The target was a single-stranded DNA-binding protein from Streptomyces. Its site was a stretch of β-strands and flanking loops, with exposed aromatic side chains among charged and polar ones.

Target sequence: MVGETVVTVVGNLTDDPEIRTTPSGDAVTHFTVASTPRTFDRQSNEWRDADTLFLRCSAWRQTAEHVARSLARGTRVIVQGRLHQRTYENKEGEKRTVIELEALEVGPSLRYADAAVGRISHSGAPGGTLFDTASSTPDETRGDLDGEKSAPRSPTHPF

Starting design, a 64-residue helical minibinder: SPYEEEAELPLGIARGMYNFFFDQGKSTPGDRKYLYSNIEEGIKEFPELKEEYLSIAEKFEKLQ

Folding the sequences together gives this model.
């Protein structure tokens, strides 16, 4: 593809991403990113929020699965993708235009939060499989002694 | 996107807008106008989803 428009948007997910399977068998997830610019108001000498941009995004196949398992409503994300427009007709024959971002890369923003990277276990793969404890051991706890005291659940141990 | 569910797209956007305003605890007048415009248009295009859209509007009114 040539002439595509690639943009990067940073903002918060407005819903938990839900994964679906298309009729052709491909995994897909849709999610909306809310990006709120801030401007300096010289009269009040304060930063203020401008109107929020709500941008619908899609992710496919393996990216869709990782997004659905890793990101949630309120997560701040960085999405790089191809911006495209599509048109459809409603029941009254009126044309409607939708702007969508097809994600090429998606990641959590670390501006205000930590993240743990989990490895996807490969069926039959001998290496690093169960070492994926970084993000997949949230329930390694013994019951719920105290739901958040998970403090150092990060298994940065070099196994 | 080859996967299109026309009815779910605008409803999902409206729900997401409400979620965001709830999480942030604030919205601009432009944000509010955009939300109501999306709800009005969604009801017009997908009358079978009218109650879902009205539920979003009701929640947003309580947020104000």
């Amino acid at each position: 593809m040539v002439g595509e428009t690639v943009v990067t948007v940073v903002g918060n997910l407005t819903d938990d991403p839900e994964i679906r399977t298309t009729p052709s068998g491909d995994a897909v997830t849709h999610f909306t990113v809310a990006s709120t610019p801030r401007t300096f108001d010289r009269q009040s000498n304060e930063w203020r929020d401008a109107d929020t941009l709500f941008l619908r995004c899609s992710a496919w196949r393996q990216t869709a699965e990782h997004v659905a398992r890793s990101l949630a409503r309120g997560t701040r994300v960085i999405v790089q993708g191809r911006l495209h427009q599509r048109t459809y007709e409603n029941k009254e024959g009126e044309k409607r235009t939708v702007i969508e971002l097809e994600a090429l890369e998606v990641g959590p923003s670390l501006r205000y939060a930590d993240a743990a990277v989990g490895r996807i276990s490969h069926s039959g793969a001998p290496g690093g499989t169960l070492f994926d404890t970084a993000s997949s051991t949230p329930d390694e706890t013994r019951g719920d002694l105290d739901g958040e005291k998970s403090a150092p659940r990060s298994p940065t141990h070099p196994f | 996107s080859p996967y299109e569910e026309e009815a779910e797209l605008p409803l999902g956007i409206a729900r997401g807008m409400y979620n965001f305003f709830f999480d942030q605890g604030k919205s601009t007048p432009g944000d509010r106008k955009y939300l109501y415009s999306n709800i009005e248009e969604g009801i017009k295009e997908f009358p079978e989803l009218k109650e879902e859209y009205l539920s979003i509007a009701e929640k947003f009114e309580k947020l104000q």

All structures here were computed, and every effect on binding was a prediction from the modelled interface rather than a measurement. Each mutant was made from the best design so far, the template, and edited residues always belonged to the binder.

## Met17 to Leu

Met17, in the first helix, rested against target Phe54. Assuming the binder acquired Leu here, the complex was predicted to be less stable. The mutant could not be placed reliably on the target, perhaps because branched leucine followed the ring less well than flexible methionine. The template kept Met17.

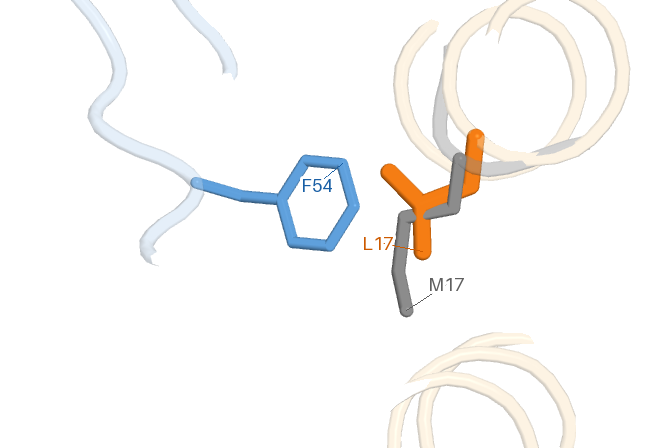
Met17 to Leu beside target Phe54, with the old side chain gray, the new one orange and the target blue. Throughout, dashed lines are the polar contacts of just the one model drawn; some don't hold up in repeat predictions, and the text doesn't count them.

## Asp23 to Gln

Asp23, late in the first helix, formed a salt bridge with target Arg73. The edit amounted to a predicted downgrade to binding and was dropped. No dependable binding mode emerged; neutral glutamine probably could not replace the attraction between opposite charges.

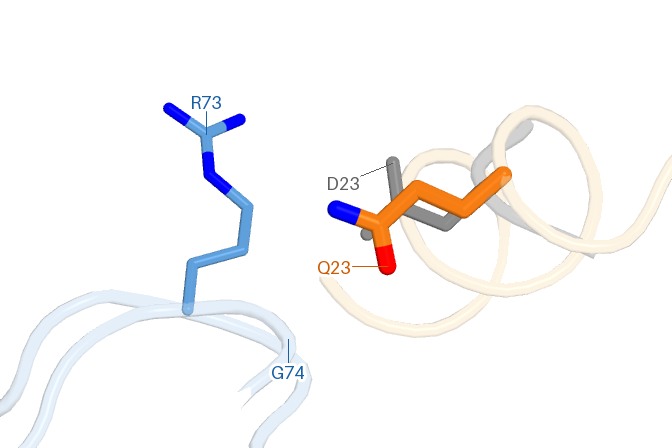
Asp23 to Gln near target Arg73 and Gly74.

## Glu4 to Asp, Arg15 to Gln, Phe21 to Asp

Along the first helix, Glu4 had no regular partner, Arg15 grazed target Asp15, and Phe21 leaned on target Phe54. Introducing these edits lowered predicted binding sharply, so the template stood. The mutant's placement was uncertain. Putting a charge beside Phe54 seemed the likeliest cause, though that edit was not tested alone.

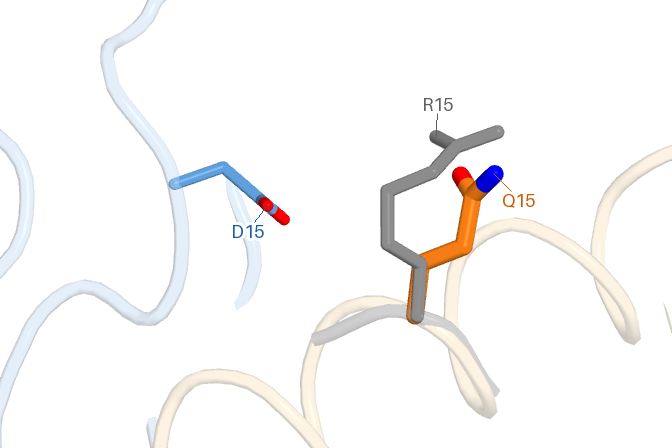
Arg15 to Gln beside target Asp15.

## Gly12 to Asp, Gly30 to Ser, Asp31 to Glu

Gly12 and Gly30 only brushed target Asp15 and Asp51, respectively. Asp31, in the second helix, hydrogen-bonded to the backbone of target Thr52, close to the like charge of Asp51. With these edits, the complex was predicted to be more stable, and the mutant became the template.

Asp12 formed a salt bridge with target Arg56, and Ser30 hydrogen-bonded to target Asp51. The longer Glu31 remained near that acid but kept the backbone bond, adding packing and a hydrogen bond to the Thr52 side chain. Replacing glycines may also have steadied the helices, so no single edit could take the credit.

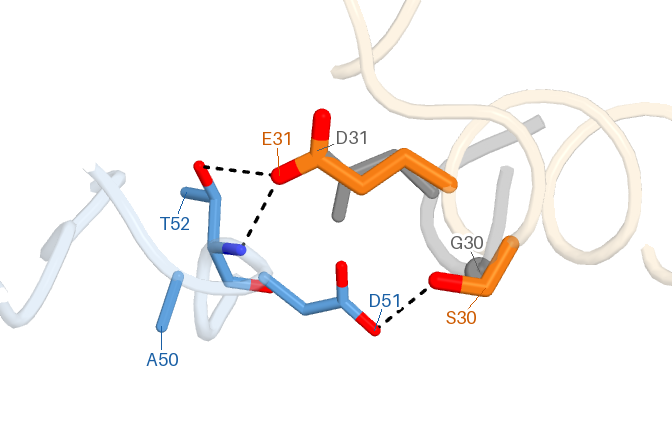
Asp31 to Glu and Gly30 to Ser beside target Ala50, Asp51 and Thr52.

## Ile13 to Tyr

Ile13, midway along the first helix, lay against target Thr32 and Arg56. Tyrosine counted as a large upgrade to predicted binding and was carried forward. It kept those neighbours, reached target Phe54 and hydrogen-bonded to its backbone. A broad ring tipped with a hydroxyl apparently suited a surface offering both packing and an accessible backbone partner.

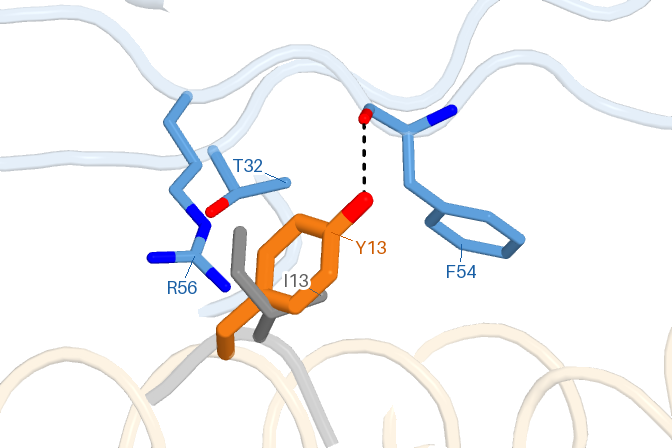
Ile13 to Tyr among target Thr32, Phe54 and Arg56.

## Glu5 to His, Gly16 to Tyr, Phe20 to Ile

In the first helix, Glu5 skimmed target Arg20, Val28 and His30, and Gly16 just reached target Thr14. Phe20 nestled among target Ala34, Thr52 and Phe54. Introducing the edits greatly reduced predicted binding, and none was kept. No convincing arrangement emerged. Tyrosine may have been too bulky where glycine faced the target, or isoleucine too short to replace the ring.

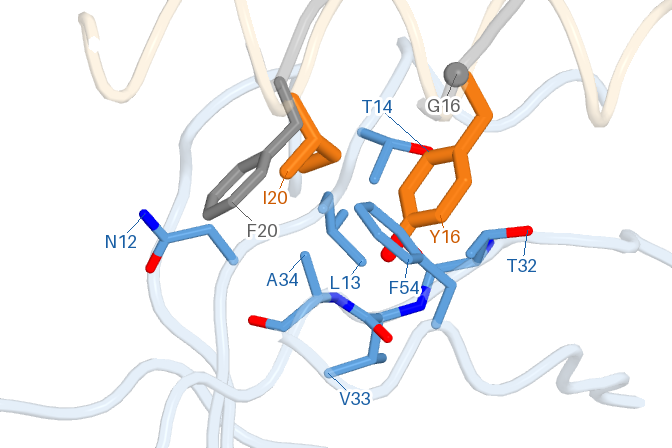
Phe20 to Ile and Gly16 to Tyr, overlaid on the template's pose, near target Thr14, Ala34 and Phe54.

## Ala14 to Val

Ala14, in the first helix, made no lasting target contact. Given valine instead, the complex was expected to be about as stable as before, and alanine stayed. Valine found no partner either, suggesting that this position lay off the binding face.

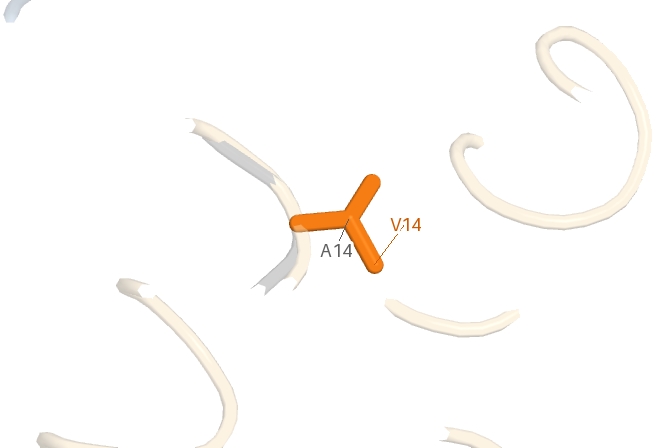
Ala14 to Val, with no target residue near enough to draw.

## Glu6 to Asn, Phe21 to Ser, Phe46 to Ile

Glu6 paired with target Arg86 and, like the binder's loop residue Phe46, touched target Tyr88. Phe21 met target Phe54. Together the edits were a severe predicted downgrade and were discarded. None of the smaller replacements held a target contact, so lost packing at either aromatic residue, or the lost salt bridge, could have been responsible.

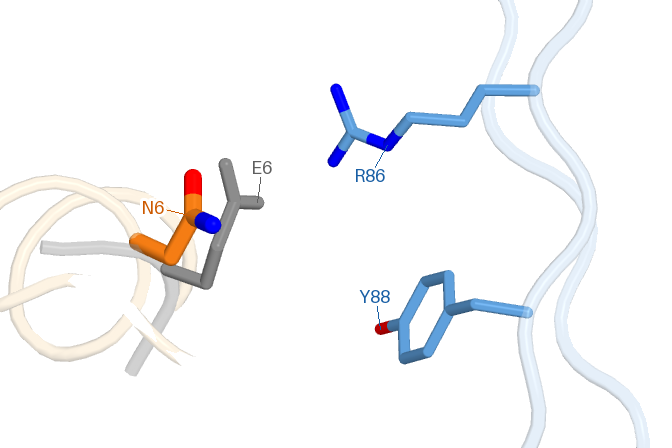
Glu6 to Asn near target Arg86 and Tyr88.

## Tyr13 to Asp

Tyr13 spanned target Thr32, Phe54 and Arg56. Introducing aspartate lowered computed binding steeply, and tyrosine stayed. Asp13 formed a salt bridge with Arg56, which apparently could not repay the loss of ring packing and the backbone hydrogen bond.

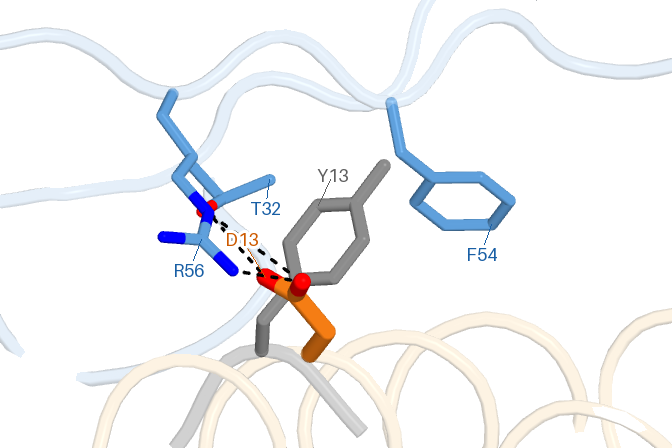
Tyr13 to Asp among target Thr32, Phe54 and Arg56.

## Tyr3 to Trp

Tyr3, at the start of the first helix, rested on target Asn90 and Lys91. With tryptophan there, predicted stability was about the same, and the template stood. Trp3 held no steady contact, so this peripheral packing probably contributed little.

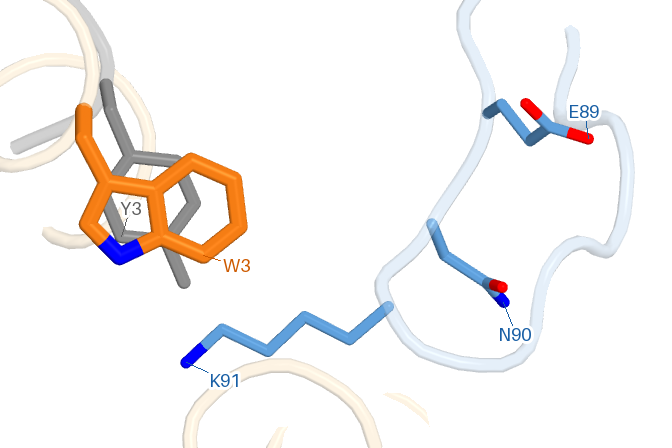
Tyr3 to Trp near target Glu89, Asn90 and Lys91.

## Arg15 to Ala, Glu31 to Trp, Glu48 to Leu

Arg15 lightly touched target Asp15, Glu31 hydrogen-bonded to target Thr52, and loop residue Glu48 paired with target Lys91. The set represented a major downgrade to modelled binding and was rejected. The mutant had no trustworthy placement. Bulky tryptophan may have disrupted the Thr52 bonds, and leucine could not form a salt bridge, but the effects were inseparable.

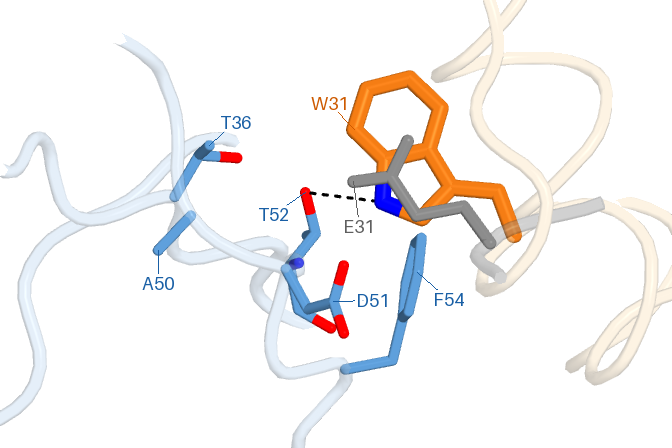
Glu31 to Trp near target Thr36, Asp51, Thr52 and Phe54.

## Met17 to Ser, Glu45 to Gln, Phe46 to Met

Met17 touched target Phe54, Glu45 in the second helix formed a salt bridge with target Arg96, and Phe46 met target Tyr88. Once the binder acquired these edits, the complex was predicted to be far less stable, so none was retained.

The binder shifted. Ser17 still reached Phe54, but Gln45 engaged target Asn90 and Lys91 without Arg96, and Met46 lost contact. Several supports had probably weakened together.

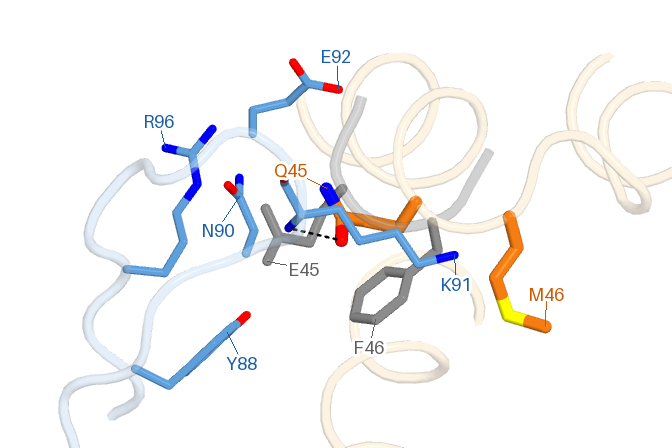
Glu45 to Gln and Phe46 to Met near target Tyr88, Asn90, Lys91 and Arg96.

## Phe22 to Glu

Phe22, late in the first helix, made only glancing contact with target Arg73. The edit was neutral for predicted binding and was not adopted. Glu22 gained a salt bridge to Arg73, perhaps worth little because binder Asn19 and Asp23 already engaged that arginine.

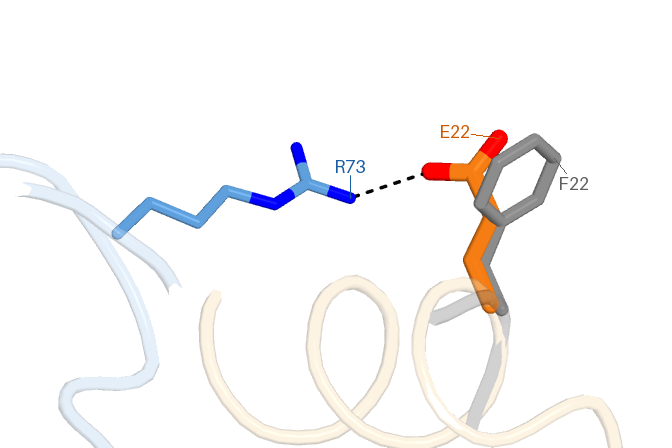
Phe22 to Glu beside target Arg73.

## Pro10 to Phe

Pro10 sat within the first helix without a consistent target contact. Introducing phenylalanine raised predicted binding, and this mutant became the template. The ring settled against target Tyr88 and Val98. That packing may have helped, as may removing proline, which cannot donate a helical backbone hydrogen bond.

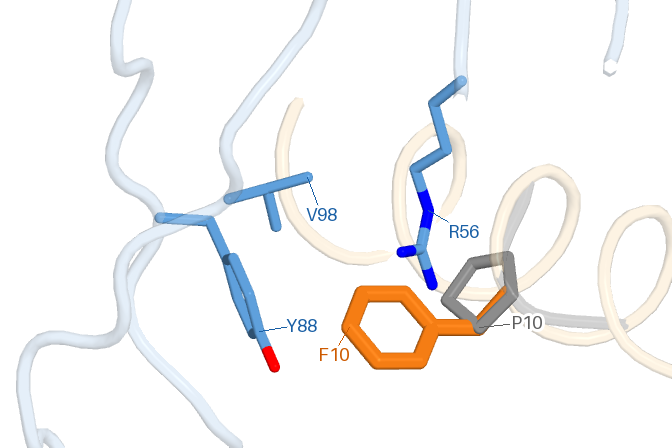
Pro10 to Phe near target Arg56, Tyr88 and Val98.

## Tyr13 to Gln, Glu45 to Trp, Glu48 to Gln

Tyr13 covered target Thr32, Phe54 and Arg56. Glu45 bonded to target Tyr88, Asn90 and Arg96, and Glu48 to target Lys91. Assuming all these edits, the modelled complex was less stable, and the template stood.

Trp45 spread across the target from Tyr88 to Arg96, but Gln13 only hydrogen-bonded to Arg56, Gln48 had no partner, and binder Phe10 lost its packing. The new contacts probably could not offset the lost ring and ion pairs.

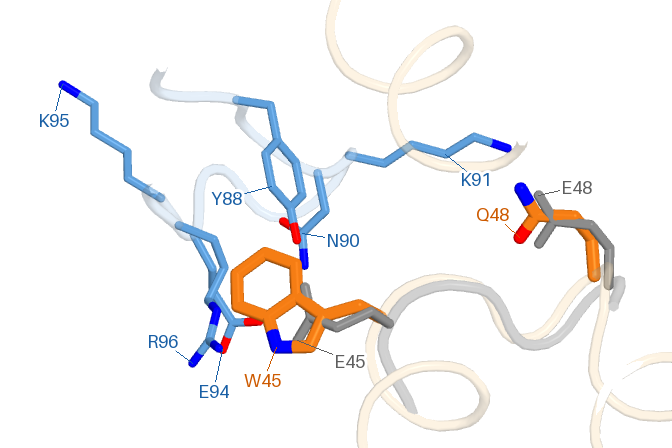
Glu45 to Trp and Glu48 to Gln near target Tyr88, Asn90, Lys91 and Arg96.

## Glu8 to Asn

Glu8, in the first helix, formed a salt bridge with target Arg20. The edit came out neutral for computed binding and was left behind. Asn8 lost the contact, perhaps cheaply because binder Asp12 by now also paired with Arg20.

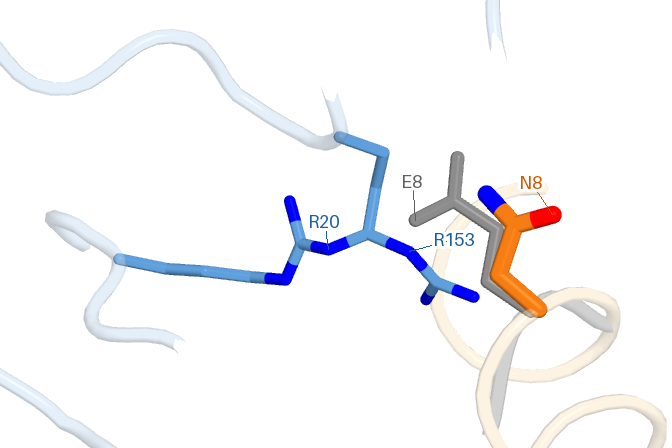
Glu8 to Asn with target Arg20 and Arg153.

## Phe10 to Asp

Phe10 lay against target Tyr88 and Val98. Introducing aspartate left predicted binding essentially intact, and the template kept phenylalanine. Asp10 formed a salt bridge with target Arg56 instead. Either the different contacts were of similar value, or the earlier gain came mainly from losing proline.

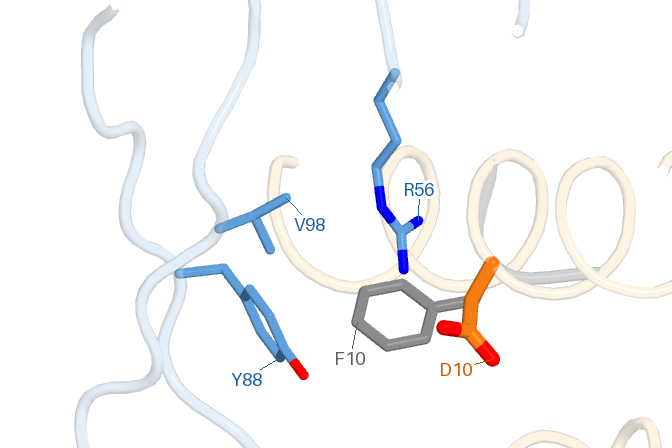
Phe10 to Asp near target Arg56, Tyr88 and Val98.

## Phe46 to His

Phe46, just past the second helix, leaned on target Tyr88. With histidine there, the complex was predicted to be about as stable, and the template was unchanged. His46 did not maintain the contact, suggesting that the earlier losses involving this position owed more to the accompanying edits.

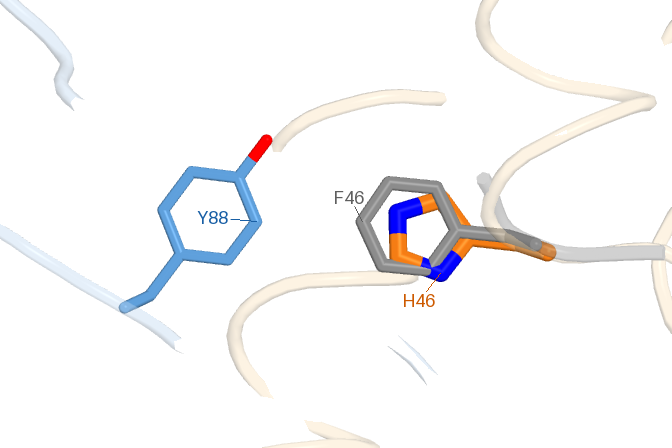
Phe46 to His beside target Tyr88.

## The final design and the target's preferences

The best design carried Pro10 to Phe, Gly12 to Asp, Ile13 to Tyr, Gly30 to Ser and Asp31 to Glu. Its interface was confidently modelled, and its predicted binding far exceeded that of the starting design.

Final sequence: SPYEEEAELFLDYARGMYNFFFDQGKSTPSERKYLYSNIEEGIKEFPELKEEYLSIAEKFEKLQ

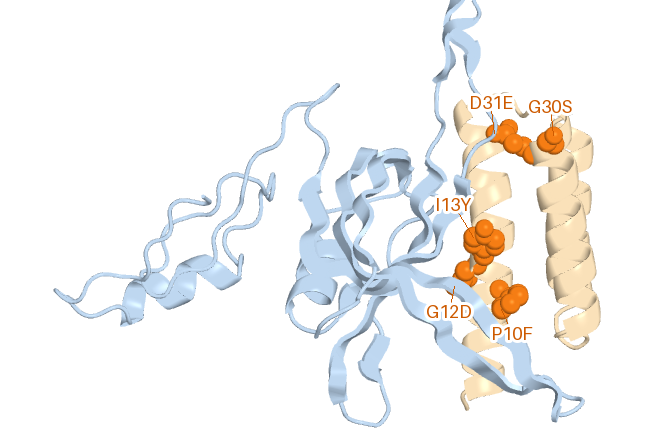
The final complex, with the target pale blue, the binder pale orange and side chains changed from the start as orange spheres.

The predictions favored a binder that surrounded target Phe54 with large side chains. Tyr13, combining a ring with a hydrogen bond to the target's backbone, had the clearest support, and Met17 was preferred to leucine. Phe20 and Phe21 appeared important too, though they were changed only alongside other residues.

Around that core, the models favored an acid at binder position 23 facing target Arg73, and Asp12, Ser30 and Glu31 as a set. Evidence for Glu45 and Glu48, facing target Arg96 and Lys91, came only from combined edits. Position 10 accepted phenylalanine or aspartate in place of proline, while positions 3, 8, 14, 22 and 46 tolerated the single edits tried.

The predictions argued against shrinking or charging the core side chains, even for a new salt bridge, against neutralizing Asp23 and, more tentatively, against bulky rings at binder positions 16 and 31.